# Designing a helical minibinder for nuclear transport factor 2

A protein surface that mixes oily and charged side chains poses a chemical problem. Covering the oily groups releases water, but covering a charge is costly unless it finds a partner. Our target, nuclear transport factor 2 from Peronosporaceae, offers such a mixture, with hydrophobic strands beside loops that carry acidic residues.

All structures here are computed, and every gain or loss of binding reflects a model's assessment of the interface rather than a measurement.

The target sequence: MSAEDVAKAFVQHYYTTFDTNRAGLASLYQDVSNLSWEGQMQTGQQAIVAKLQGLPAVRHEFPTVDIQPSTSGNAMIIFVQGKMQIEDNNPIQFTQVFQLVAHQPGQYYIHNDVFRLQYG

The starting 80-residue minibinder: GPSGVVSDGENRERLREYEALRDRLRELYELMQHMSPEERAEYAREARRVYDEAKAIGKVHPPSERASHDLVRLLLATAA

Backbone model:
Amino acid sequence: MSAEDVAKAFVQHYYTTFDTNRAGLASLYQDVSNLSWEGQMQTGQQAIVAKLQGLPAVRHEFPTVDIQPSTSGNAMIIFVQGKMQIEDNNPIQFTQVFQLVAHQPGQYYIHNDVFRLQYG
Amino acid sequence: GPSGVVSDGENRERLREYEALRDRLRELYELMQHMSPEERAEYAREARRVYDEAKAIGKVHPPSERASHDLVRLLLATAA
Repeated sequence: MSAEDVAKAFVQHYYTTFDTNRAGLASLYQDVSNLSWEGQMQTGQQAIVAKLQGLPAVRHEFPTVDIQPSTSGNAMIIFVQGKMQIEDNNPIQFTQVFQLVAHQPGQYYIHNDVFRLQYG
Repeated sequence: GPSGVVSDGENRERLREYEALRDRLRELYELMQHMSPEERAEYAREARRVYDEAKAIGKVHPPSERASHDLVRLLLATAA
């Protein structure tokens, strides 16, 4: 499975889980993981999941995904651009960057996660 | 008035109230940055009430797209 195929499957799983079973995102983060959510840093699985679970209801819309393998060879950078509907509001554009790291073959965790809403 | 349910004067007054609520929500966000987790939870509930009030005004008196995006951004930022 190519890195592109892995990234597309990850993104589909991530946002489906985020929107329908958000507690399930816990298995994707580790104690060494970092989330920057609109500039607010959360470090570690517990803090990250608590932050995400505190967010209102969300529905993500079909994201555009770009991927590059990192120089380490066991990681990849995933850039996502899409729209999210937050409760009954009109969808707002967002960007999100994931760094996925393989801690064993075929098993990735999110090491770095950067999220921003975009105006316009 | 004769032109409809909501006059221009009422619309402007309600949108100023909307903006005051958004500013209150931003103030709550800023206060929350210096709070314990227990205090943040209480302020997040107040922030939710402020958001709901502003949202209700905006449904009848639509704000600018920029203002509505600011309100939603603050909803996300003040969620516990």

The binder's helix 2 faces the target's E87, D88 and N89, while helix 3 lies across P56, I86, I92, L117 and Y119. Each mutant is made from, and compared with, the best design so far, the incumbent. All changes are in the binder.

## L76I

Is L76I likely to gain or lose affinity? Neither: predicted affinity holds, and the incumbent stays. In helix 3, isoleucine keeps leucine's contacts with the target's P56 and I86 and trades L117 for W37, apparently an even exchange between hydrophobic neighbours.

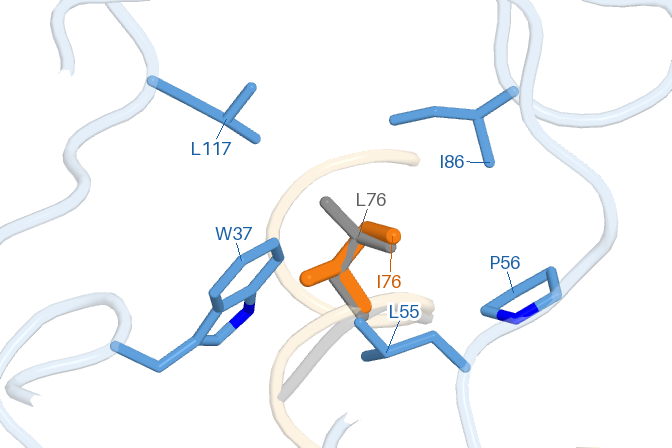
L76I beside target W37, P56, I86 and L117, with the old side chain gray, the new one orange and target residues blue. The close-ups each come from a single predicted structure, whose polar contacts are dashed; the text goes by what most predictions agree on, which may be fewer bonds.

## Y51I/D70I/L75I

True or false: Y51I/D70I/L75I would cost predicted binding. True, and by a lot. The isoleucines cannot make the hydrogen bonds that binder Y51 and D70 form with target N89 and Y119, and I75 only grazes the target's P56. Binder K55 gains a salt bridge to E87 but loses its bond to N89. No single change can be blamed.

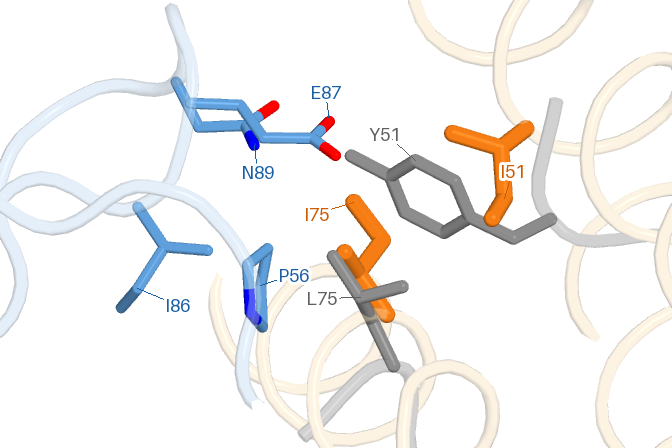
L75I and Y51I near target P56, I86, E87 and N89.

## K55E

Would the model prefer K55E to the incumbent? No, it is predicted to bind less well. The helix 2 lysine forms a salt bridge with target D88 and a hydrogen bond with N89. Glutamate loses both and sets a negative charge beside D88, probably turning attraction into repulsion.

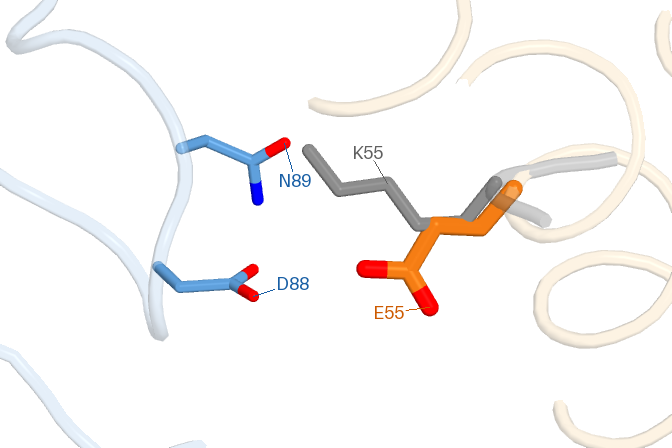
K55E beside target D88 and N89.

## D70E/R73V/A79P

Does D70E/R73V/A79P gain or lose predicted affinity? It loses heavily. In helix 3, V73 still rests on target L117 and Y119 but gives up arginine's salt bridge to E38 and hydrogen bond to Y119. E70 also lets go of Y119, and P79 leaves the target's L55. A new backbone hydrogen bond from binder L76 to target K51 seems too little compensation.

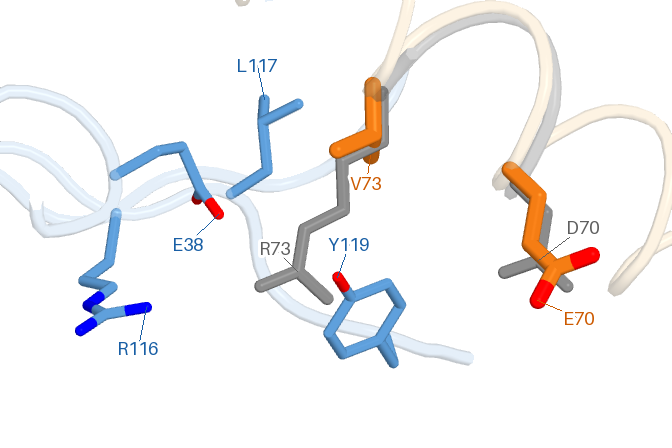
R73V and D70E with target E38, R116, L117 and Y119.

## Y51P

True or false: Y51P would weaken modelled binding. True, severely, and no reliable bound arrangement emerges. Proline removes tyrosine's hydrogen bond to target N89. It also lacks the backbone NH that a helix relies on, so it may distort helix 2.

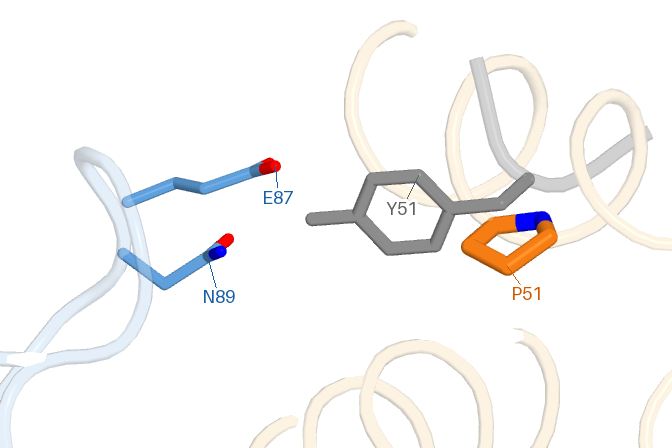
Y51P near target E87 and N89.

## R48T/R73A/L76F

Would R48T/R73A/L76F be favored over the incumbent? No, predicted binding is far worse, and the model cannot place the binder with confidence. The arginines that paired with target E87 and E38 are gone, and a rigid ring replaces the leucine against P56, I86 and L117. Lost charges or crowding could be responsible.

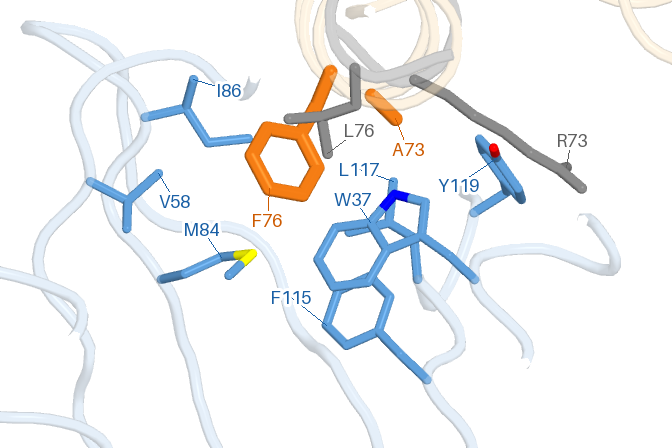
L76F and R73A among target W37, M84, I86, L117 and Y119.

## A80V

Is A80V likely to gain or lose affinity? It is predicted to gain, and becomes the incumbent. Like alanine, the terminal valine only brushes target G54, so its own contacts explain little. Binder L76, however, gains packing against target L55 and a backbone hydrogen bond to target K51, suggesting that the end of helix 3 settles differently.

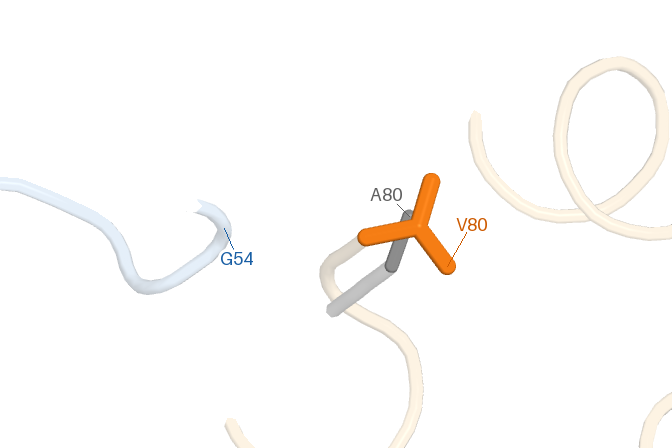
A80V beside target G54.

## L76M/A77Y/A79S

True or false: L76M/A77Y/A79S would cost predicted binding. False: it gains, and all three changes carry forward. Flexible M76 adds target W37 to its position's contacts with L55, P56 and I86. Y77 reaches much farther than alanine, lying against W37 and E38 and hydrogen-bonding to E38. In the tail, S79 settles on L55 and P56.

Binder R73 loses its hydrogen bond to target Y119, and position 76 its backbone bond. Broader coverage plausibly outweighs these losses, though the credit belongs to the set.

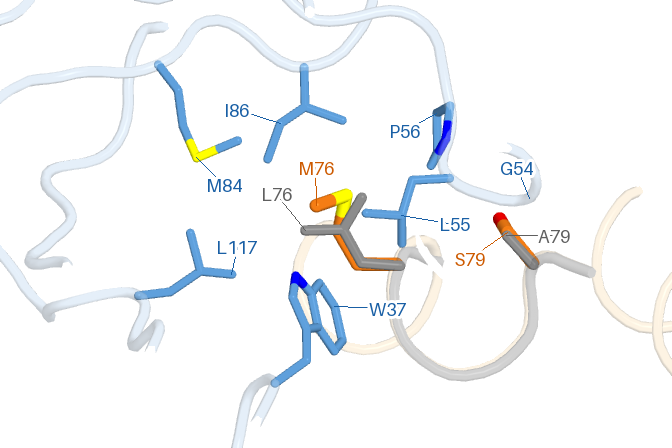
L76M and A79S among target W37, L55, P56 and I86.

## H69W

Would the model prefer H69W to the incumbent? Yes, it is predicted to bind better and takes over. Histidine in helix 3 touches target I92 and Y119. Tryptophan's larger ring keeps both, adds L117 and Q118, and hydrogen-bonds to the Q118 backbone, a pairing of broad surface and polar donor that seems to suit this patch.

Binder R66 also comes to rest on Y119, while D70 loses its bond to Y119 and V72 its contact with target I92.

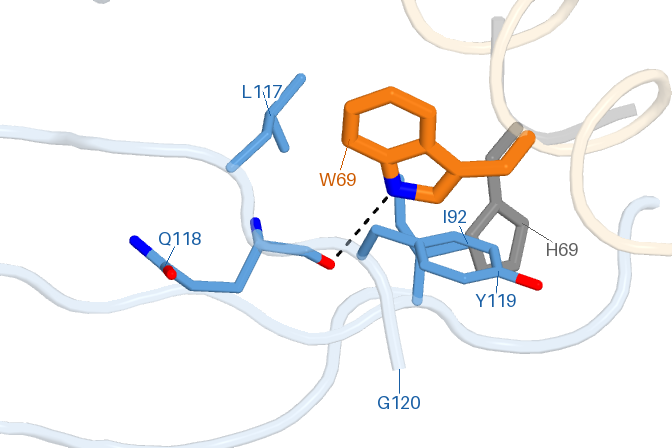
H69W against target I92, L117, Q118 and Y119.

## Y29R/R48E/Y77L

Does Y29R/R48E/Y77L gain or lose predicted affinity? It loses a great deal. In helix 1, R29 drops tyrosine's hydrogen bond to target Q40. E48 cannot pair with target E87, and L77 leaves W37 and E38 for Q40. New hydrogen bonds form elsewhere, but binder Y51 and K59 lose their links to target N89 and D88, suggesting a wider disturbance.

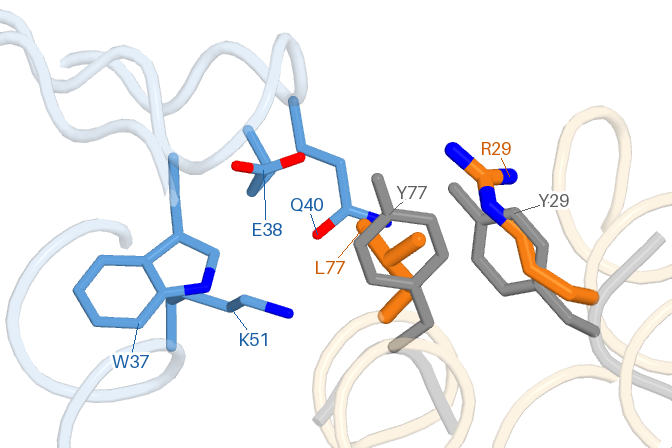
Y77L and Y29R near target W37, E38, Q40 and K51.

## Y29W

True or false: Y29W would weaken modelled binding. False: it holds about level, and the incumbent stays. Tryptophan only skims target Q40, where tyrosine made a hydrogen bond, so that bond appears dispensable.

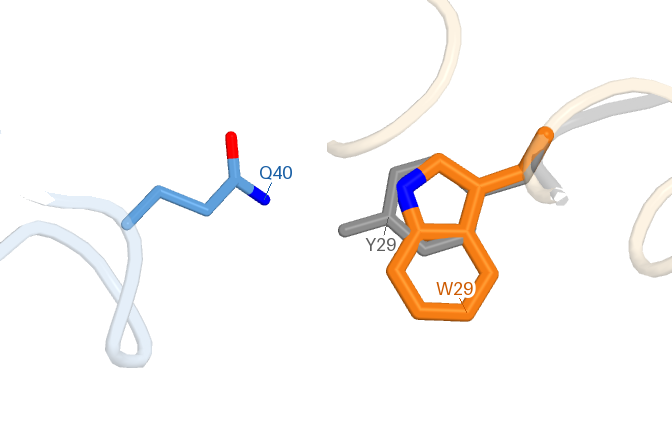
Y29W beside target Q40.

## K59R/V72L/L75Y

Would K59R/V72L/L75Y be favored over the incumbent? No, predicted binding is much weaker. In helix 3, L72 adds target I92 and Y75 adds a hydrogen bond to target E87. But R59 in helix 2 loses lysine's salt bridge with D88 despite keeping the charge, and binder W69 pulls away from target L117 and Q118. The new contacts may come at the expense of the overall fit.

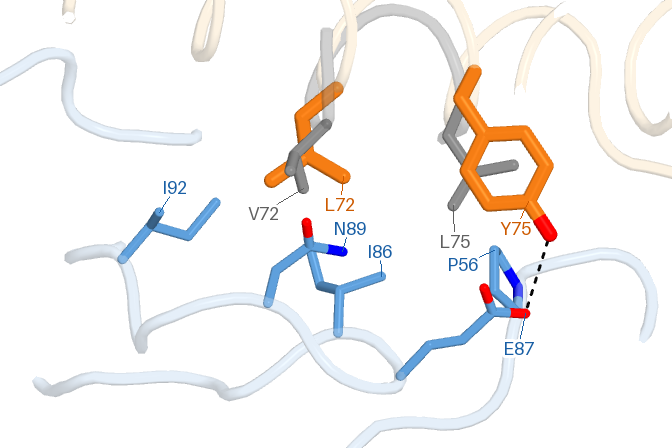
V72L and L75Y with target P56, I86, E87, N89 and I92.

## M76D

Is M76D likely to gain or lose affinity? Predicted affinity falls sharply, with no dependable pose. Methionine sits among the target's W37, L55, P56 and I86. Aspartate would bring a charge into these nonpolar surroundings, probably giving up its water for little in return.

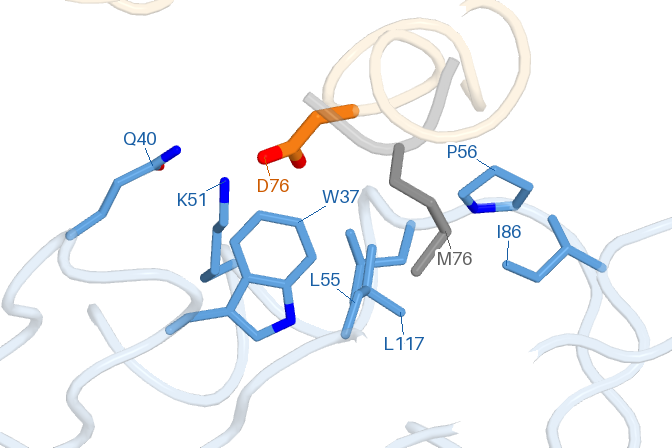
M76D, laid onto the earlier design's pose, among target W37, L55, P56 and I86.

## R48K/M76I/Y77G

True or false: R48K/M76I/Y77G would cost predicted binding. True, by a wide margin. K48 scarcely reaches target E87, I76 keeps only P56 and I86, and G77 has no side chain to cover W37 and E38. Binder W69 also leaves target L117 and Q118. Isoleucine at 76 was tolerated earlier, which casts suspicion on the other changes, although its surroundings now differ.

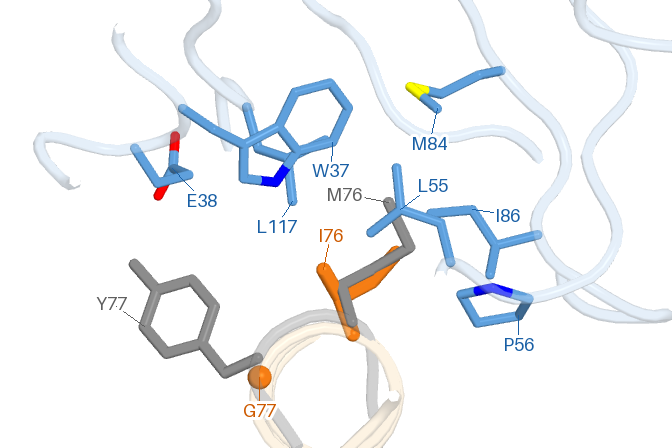
M76I and Y77G near target W37, E38, L55, P56 and I86.

## Y51L/E65D/V80L

Would the model prefer Y51L/E65D/V80L to the incumbent? No, predicted binding is far poorer, and the pose is uncertain. Leucine cannot reproduce binder Y51's hydrogen bond to target N89. Binder E65 had only slight contact with target Y119, and V80 bonded to G54 backbone to backbone, as leucine also could. Losing the tyrosine is a plausible but unproven cause.

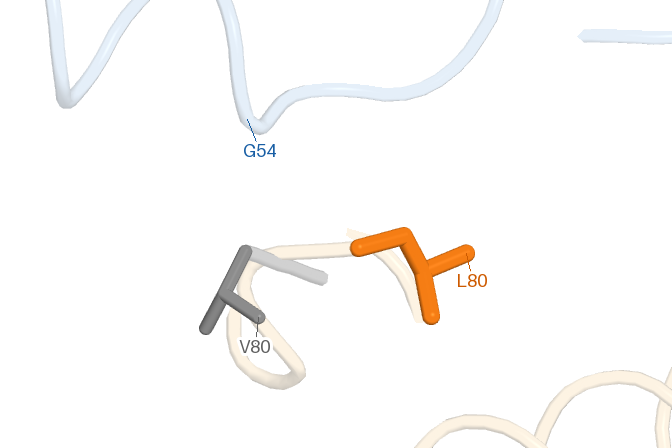
V80L beside target G54.

## R66F

Does R66F gain or lose predicted affinity? It loses substantially. The helix 3 arginine lies against target Y119, whereas phenylalanine finds no lasting contact. Binder R73 picks up Y119, but W69 loses target Q118 and Y29 loses Q40. Arginine may help hold helix 3 where the tryptophan fits.

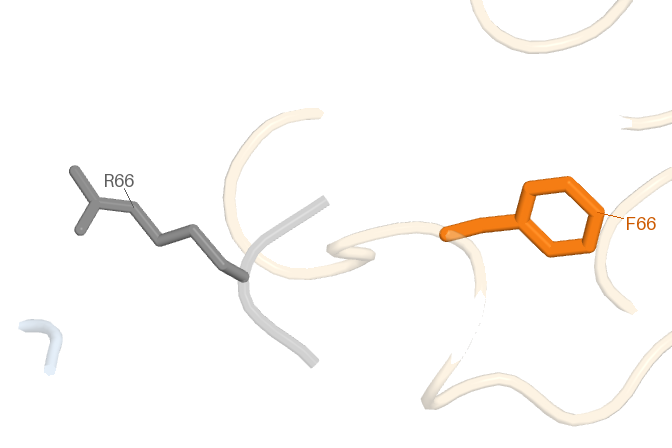
R66F, with the old binder laid onto the new pose and no target residue close enough to draw.

## P62M/R66E/S79L

True or false: P62M/R66E/S79L would weaken modelled binding. True, greatly, and no convincing complex forms. Glutamate replaces the arginine on target Y119, and bulky leucine replaces the serine on P56. Binder P62 had no stable target contact but may shape the loop before helix 3. These effects cannot be separated.

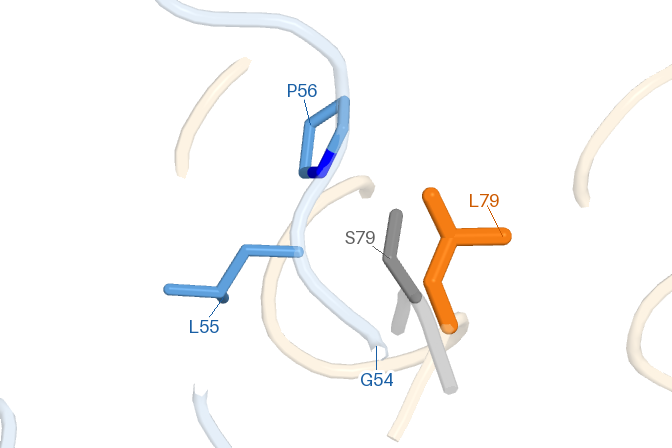
S79L near target G54, L55 and P56.

## V72L

Would V72L be favored over the incumbent? No, the two are predicted to bind about equally, so valine stays. Leucine keeps target I86 and N89 and adds I92 without evident benefit. This suggests that the earlier loss with K59R/V72L/L75Y involved at least one of the other changes.

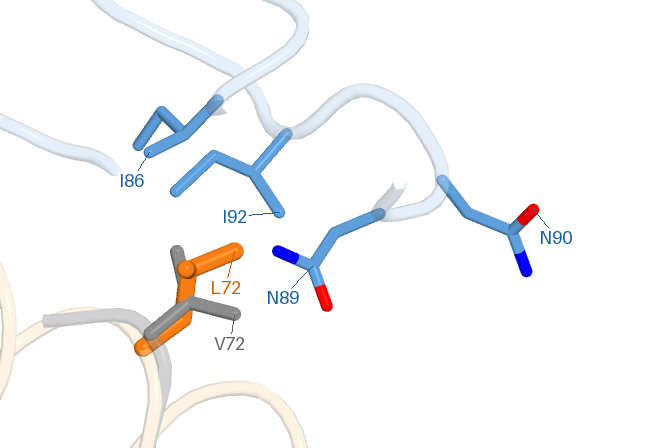
V72L among target I86, N89, N90 and I92.

## R48A

Is R48A likely to gain or lose affinity? It is predicted to lose a great deal. Alanine removes the salt bridge from helix 2 to target E87. Binder W69 shifts from target L117 and Q118 toward G120, and new contacts by binder R73 and L75 do not make up the difference. The arginine seems to help position the whole binder.

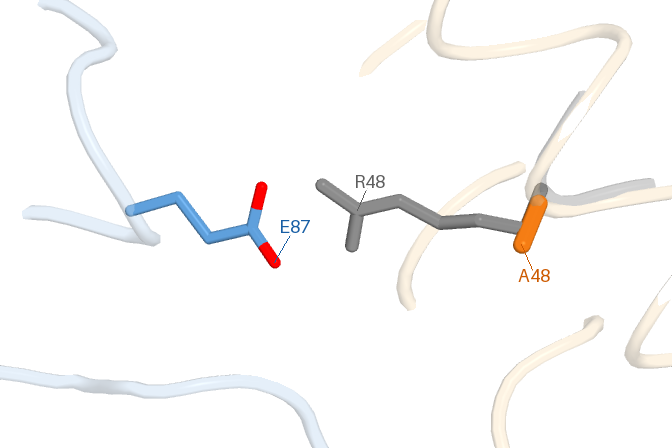
R48A beside target E87.

## What this target wants

The best design carries H69W/L76M/A77Y/A79S/A80V. It has a confidently modelled interface and is predicted to bind far better than the start.

Its sequence: GPSGVVSDGENRERLREYEALRDRLRELYELMQHMSPEERAEYAREARRVYDEAKAIGKVHPPSERASWDLVRLLMYTSV

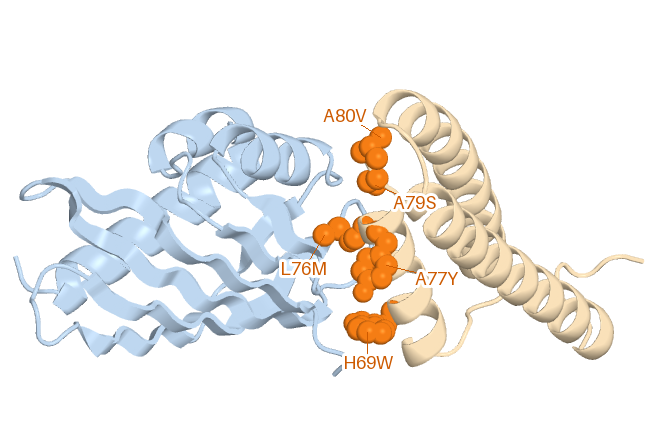
The final complex, with the target pale blue, the binder pale orange and side chains that differ from the start as orange spheres.

On helix 2, the predictions favor positive charges facing the target's acidic loop: R48 for E87, and K55 and K59 for D88, with Y51 hydrogen-bonding to N89. Single changes support the first two charges, while the evidence for K59 is indirect.

On helix 3, they favor tryptophan at 69 across the target's I92 and L117 to Y119, with R66 alongside. Position 76 suits an aliphatic side chain or methionine against target P56 and I86. M76, Y77 and S79 succeed as a group, covering W37, E38, L55 and P56, and valine is preferred to alanine at 80. Binder R73 and L75 rest on target L117 and P56 but were never changed alone. Position 72 accepts valine or leucine, and 29 either tyrosine or tryptophan.

The predictions argue against an acid at binder position 55 or 76, proline at 51, and giving up arginine at 48 or 66. They also give no reward for extra contacts that come with a loosening of these anchors.